A tryptophan in one of the target's loops is the most distinctive residue of this site, which also takes in hydrophobic strand residues and several acidic side chains. The target is a DUF6265 domain-containing protein from Bacteroidota, possibly just one domain of it, and the binder is a helical 63-residue miniprotein. Structures and outcomes alike are computed, with nothing measured in a lab.

Target: MKYLLLLLLFSTSICFSQTEKTLAPKLQNIAWISGNWKGEAFGGKTEENWSKPSGGSMMATFKLIDKNEVVFYEIEIIREIENSLLLQLKHFGNDLKGWETKDETVDFPLIKLTSTKAIFKGMTFEKVNDNEMNVYVDIKDENGNIENVKFNYKK

Starting binder: MRRRFDFEGMSANDRFQAIMYAYSRPDDVSLESLERIAEQLRAMDNPPTGALERVEAAIERLR

Structure prediction before any mutation:
Amino acid sequence: MKYLLLLLLFSTSICFSQTEKTLAPKLQNIAWISGNWKGEAFGGKTEENWSKPSGGSMMATFKLIDKNEVVFYEIEIIREIENSLLLQLKHFGNDLKGWETKDETVDFPLIKLTSTKAIFKGMTFEKVNDNEMNVYVDIKDENGNIENVKFNYKK
Amino acid sequence: MRRRFDFEGMSANDRFQAIMYAYSRPDDVSLESLERIAEQLRAMDNPPTGALERVEAAIERLR
């Protein structure tokens, strides 16, 4: 009885721990992010286009469109770094003039990777299926409360 | 007047997120935070299109 109960507790703990299926931080394991994605956010339409992995990176362009005008652009990369991935981006006005200085980037280091999620600090990509993904971006208030902005993307 | 943003020590990402929150939901942001966001937008060479107008209109509604 005691040994059977201990084995069940350990088995339950082991099984629970294994359900996460953490993947190595390699671009091939997030290749499902690649594609030409259309969504909505901030009251407008969004377009985000990710290249396939090549040269140790994936690259994207993003724009927000409202009232038939570009509100802003982003240029994004995800690159392999030592034992991890790093997502970096810069913002540009509708005239392609940058908001960040030459050496400044907005950085999102990888926290965890699974077969359906790429969790960066402040930004999460979630695979729904081959033609649909979600991107969640965190916003903090002065009290540290977090609200997610969801981009539901379809090809 | 509900959402407030702490601009002291704010990262570039946090500033951008606050601006876009106010862009999409200006009436859910406190007057003090809207005024600080407007200052940020006025200091930008080419801010998000239409952002300053939306924020200034919300400030006017709260006065």

The first design makes R3K and D45Y in the binder's loops. R3 hydrogen-bonds to the backbone of target I139, touches D141 and pairs with E147, while D45 only grazes K97. Applied to the starting binder, the mutations are predicted to be binding-neutral. K3 keeps the salt bridge but loses the backbone bond, and Y45 hydrogen-bonds to K97, so loss and gain may cancel. Neither is kept.

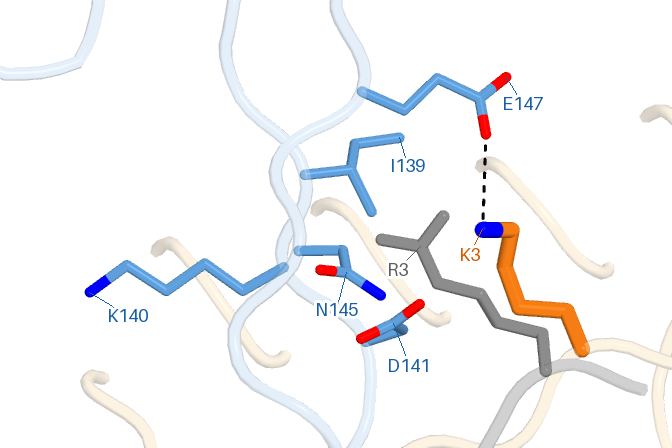
R3K near target I139, D141 and E147, with the old side chain gray, the new one orange and target residues blue. Dashes in these pictures mark polar contacts in a single prediction; some don't hold up in repeat predictions, and the text doesn't count them.

Binder N46 hydrogen-bonds to target N94, D95 and, through the backbone, W99, the tryptophan on which binder P48 rests. With N46D and P48D, the binder may well bind far less avidly, by prediction. No reliable complex emerges, plausibly because one carboxylate faces D95 and the other replaces a nonpolar contact.

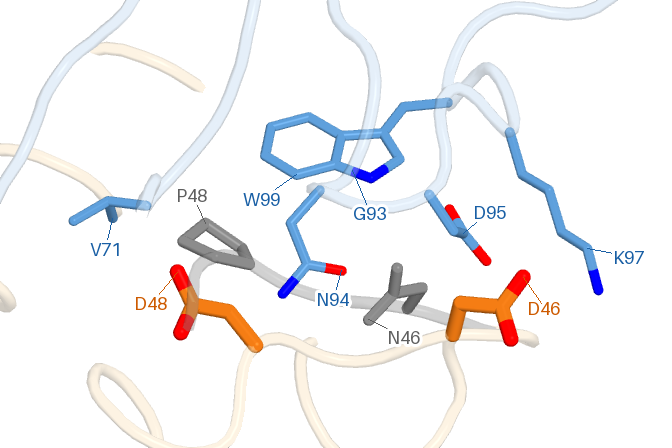
N46D and P48D laid onto the earlier pose, near target N94, D95 and W99.

Consider A12Q, where the binder's first helix just brushes target E104. Predicted affinity is neither raised nor lowered. Q12 hydrogen-bonds to E100, but an exposed bond probably gains little over bonding to water. The starting binder remains the current lead.

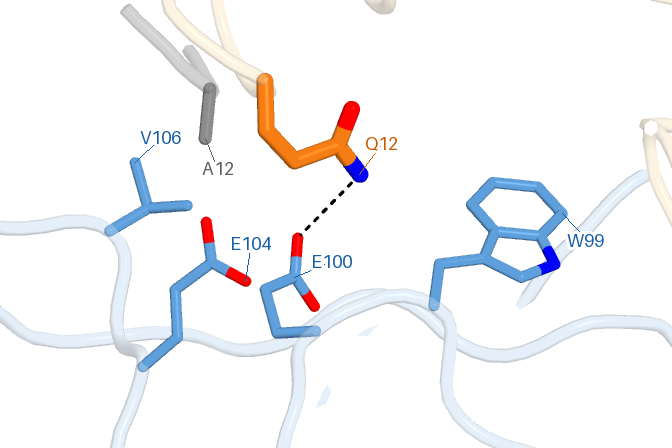
A12Q near target E100 and E104.

Y23R replaces a first-helix tyrosine that hydrogen-bonds to target D66 and leans on V71. The predicted direction for binding is upward. R23 keeps both partners and forms a salt bridge with D66, which apparently outweighs the loss of binder R25's bridge to E147. This becomes the current lead.

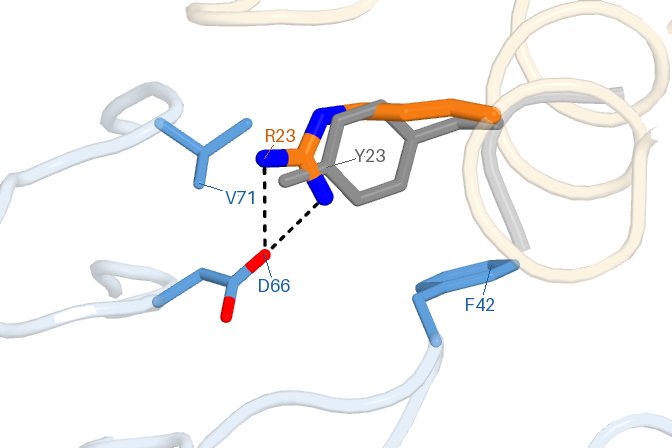
Y23R beside target D66 and V71.

On the same helix, Q17 skims target F42 and the V137 to I139 strand, while M20 lies against F42 and F72. Applied to the current lead, Q17L with M20I is predicted to favor binding. L17 settles against I139, I20 retains both phenylalanines, and binder F5 now meets K140 and D141. Branched nonpolar side chains likely suit this greasy surface, though neither mutation can be credited alone. Both carry forward.

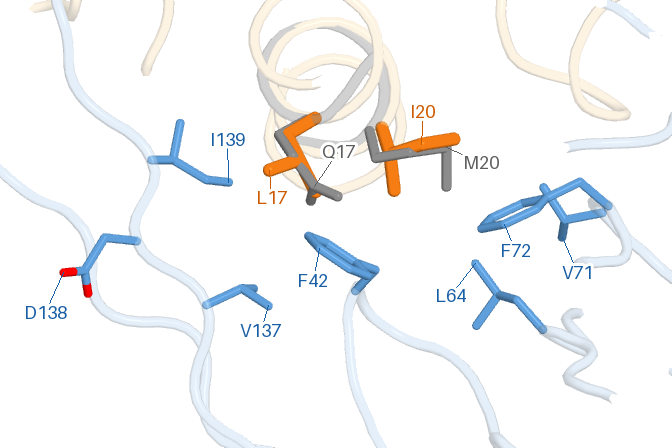
Q17L and M20I near target F42, F72, V137 and I139.

L17E changes the leucine touching target I139. With it, the modelled binder may well bind less avidly. E17 makes only glancing contact with the strand, probably because a carboxylate is ill suited to V137 and I139 and repelled by D138. The leucine stays.

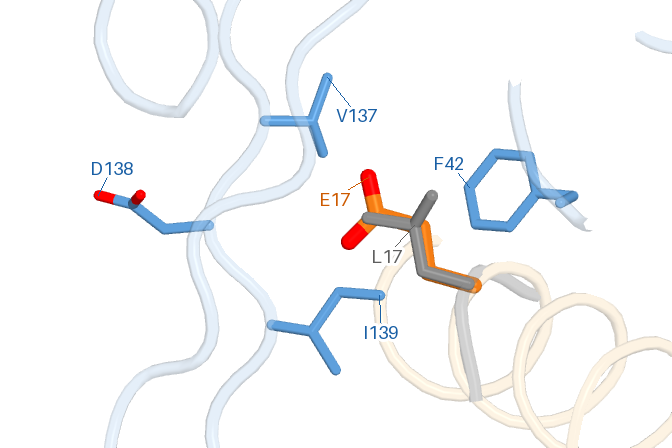
L17E beside target V137, D138 and I139.

Consider D6R, at a binder loop residue that touches target E142. Predicted affinity is sharply lowered, and no dependable binding mode is found. The contacts don't explain this, since arginine would ordinarily welcome a neighboring glutamate.

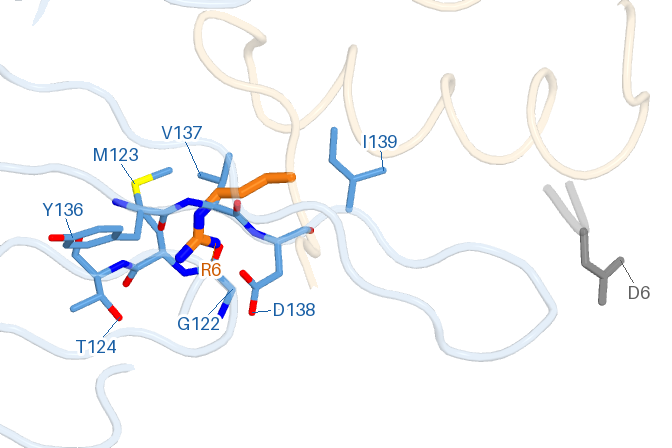
D6R laid onto the earlier pose, with target G122 to T124 and Y136 to I139.

F5E and F16Q change two binder phenylalanines, F5 against target K140 and D141, and F16 among F72, H91 and W99. The predicted direction is steeply downward, leaving no trustworthy complex. Removing a ring from that aromatic cluster seems costly, but an acid beside D141 could also be responsible.

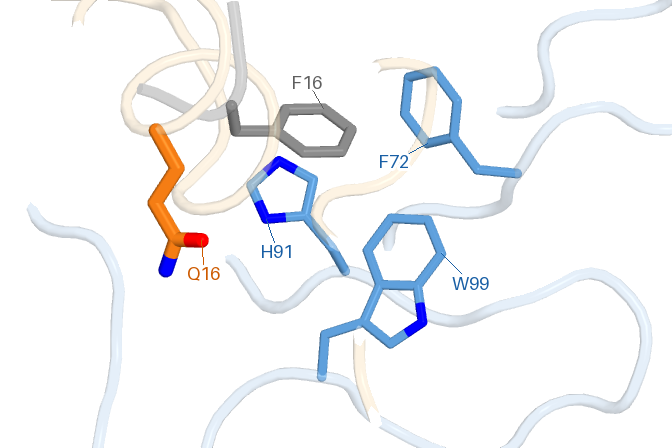
F16Q laid onto the earlier pose, among target F72, H91 and W99.

The next design combines F16Y, in that same cluster, with N46S, at the asparagine bonded to target N94, D95 and W99. Applied to the current lead, the pair favors binding in the prediction. Y16 gives up close contact with F72 and H91 but stays against W99 and hydrogen-bonds to its backbone. S46 lets go of N94 while holding D95 and W99. The hydroxyl on a retained ring may help, though the serine could equally contribute. This is now the current lead.

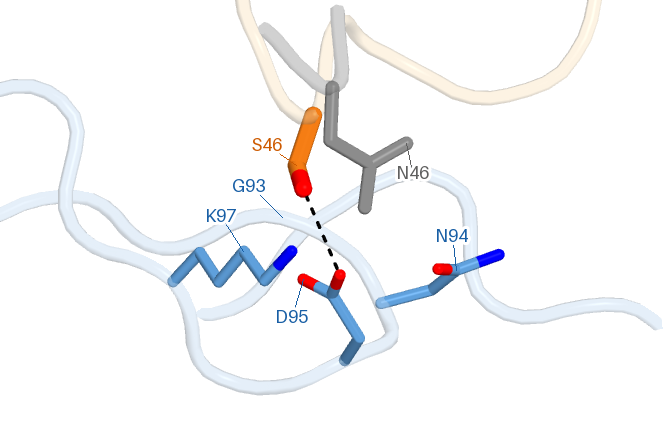
N46S near target G93, N94, D95 and K97.

Binder A12 has no consistent partner here, and P47 grazes target V71 and W99. With A12L and P47K, the binder is expected to bind about as before. L12 reaches E104 and K47 remains peripheral. Y16 regains H91, and S46 bonds to the backbone at G93 and K97, yet these additions bring no evident benefit. The current lead stands.

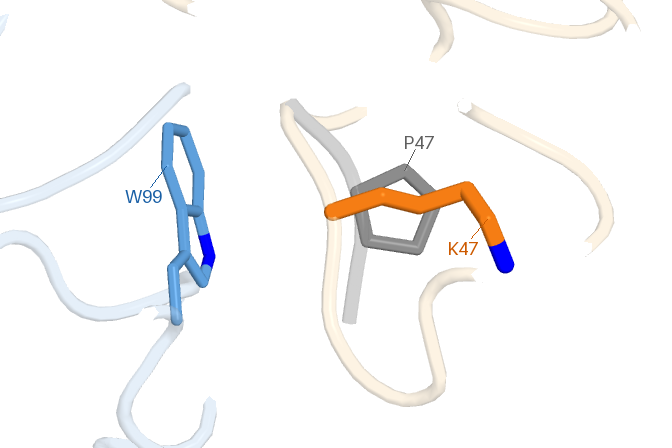
P47K beside target W99.

Consider R54K in the binder's third helix, where the arginine pairs with target D66 and sits near the like charge of K67. Computed affinity is essentially unchanged. Lysine reproduces both attraction and repulsion, suggesting that either cation serves. R54 is retained.

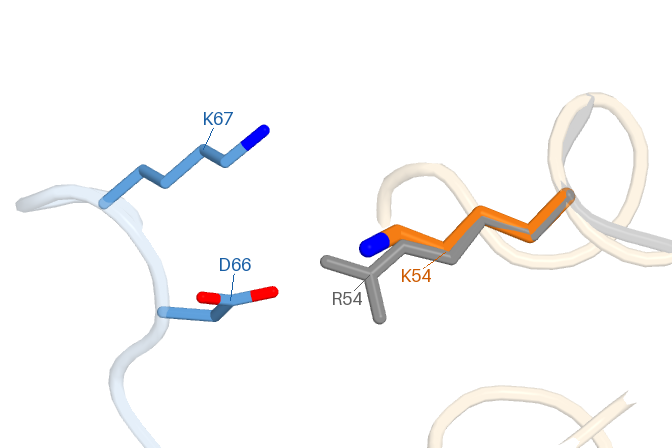
R54K near target D66 and K67.

L17K and M44V alter the binder's leucine, now against target V137, and a loop methionine against W99. Predicted binding heads steeply downward, without a credible docked structure. As with glutamate, a charge at 17 probably suits the nonpolar strand poorly, and valine may be too short to reach W99.

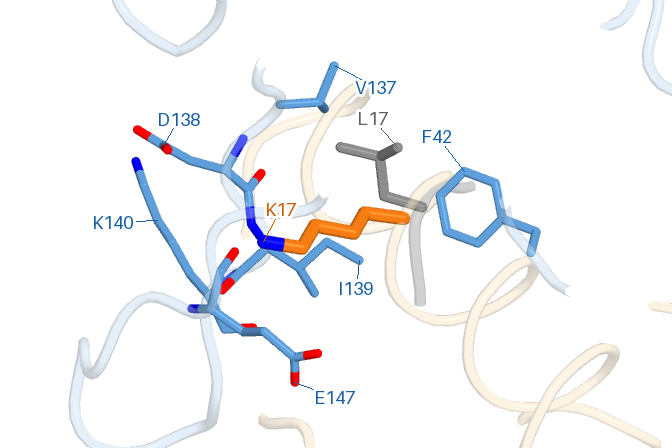
L17K laid onto the earlier pose, near target V137, D138 and I139.

Binder N13 contacts target V106, and Y21 covers I139. Applied to the current lead, N13D with Y21K is predicted to disfavor binding strongly. The complex cannot be placed with confidence. Each mutation puts a charge against a hydrophobic side chain, so either could be the cause.

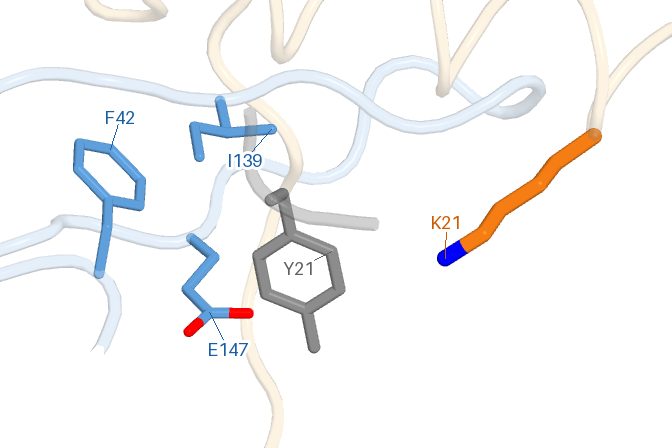
Y21K laid onto the earlier pose, near target F42, I139 and E147.

R23M and P48K replace the binder's arginine at target D66 and V71 and its proline at W99. With these, the binder may well bind much less avidly, the prediction giving no convincing arrangement. Methionine cannot form the salt bridge, and position 48 again takes a charge beside the tryptophan. Their shares cannot be separated.

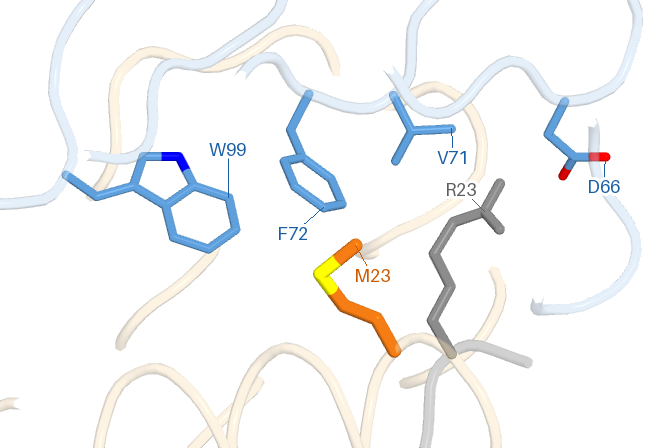
R23M with target D66, V71, F72 and W99.

Consider R23Q with P47R, changing that same arginine and the proline that skirts target V71 and W99. Predicted affinity is greatly lowered. Q23 finds no lasting partner, R47 stays marginal, and binder R3 loosens against E147. Since lysine at 47 was tolerated in an earlier pair, losing the hold on D66 is the likelier cause.

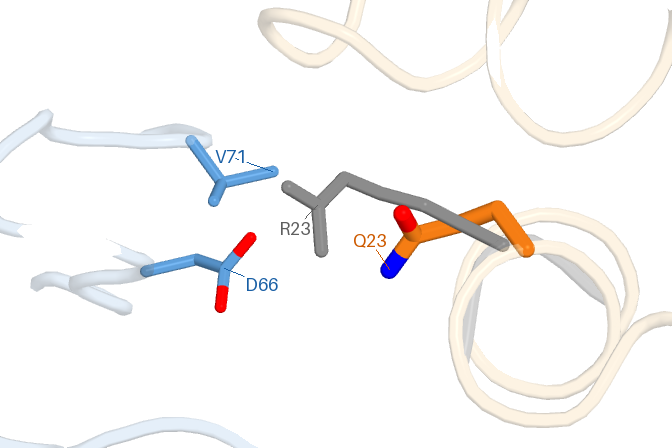
R23Q near target D66 and V71.

I20W enlarges the binder residue lying against target F42 and F72. The predicted direction is downward. W20 keeps F42 and reaches A41, L64, V149 and F151, but leaves F72. Binder Y21 and R25 gain contacts while R3 loosens against E147, suggesting that the bulky ring shifts the fit. The isoleucine stays.

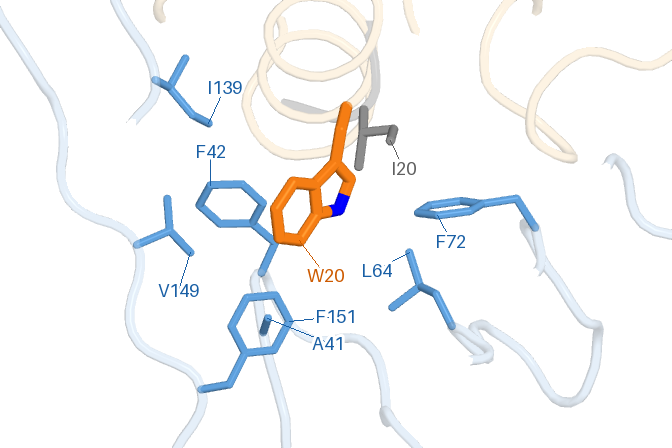
I20W among target A41, F42, L64, F72, V149 and F151.

The best design overall carries F16Y, Q17L, M20I, Y23R and N46S. It is predicted to bind far better than the start, with a confidently modelled interface.

Final binder: MRRRFDFEGMSANDRYLAIIYARSRPDDVSLESLERIAEQLRAMDSPPTGALERVEAAIERLR

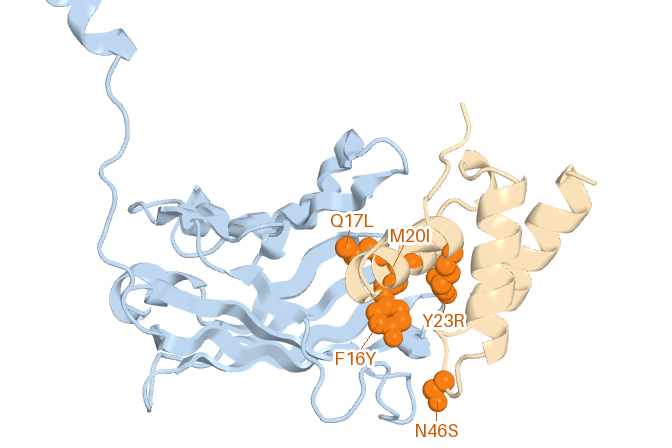
The final complex, target pale blue and binder pale orange, with side chains that differ from the start as orange spheres.

The predictions favor a binder whose first helix covers the target's hydrophobic strands: leucine at 17 and tyrosine at 21 over V137 and I139, and a medium-sized nonpolar residue at 20 against F42 and F72. Around target W99 they favor an aromatic ring at 16, nonpolar M44 and P48, and a small, neutral hydrogen-bonding residue at 46 facing D95, although these preferences come from paired mutations. Target D66 is best met by arginine at 23, with either cation at 54. Positions 12, 45 and 47 appear to offer little. The changes to avoid are charges against the hydrophobic patches, tryptophan at 20, arginine at 6 and, probably, an acid facing D95.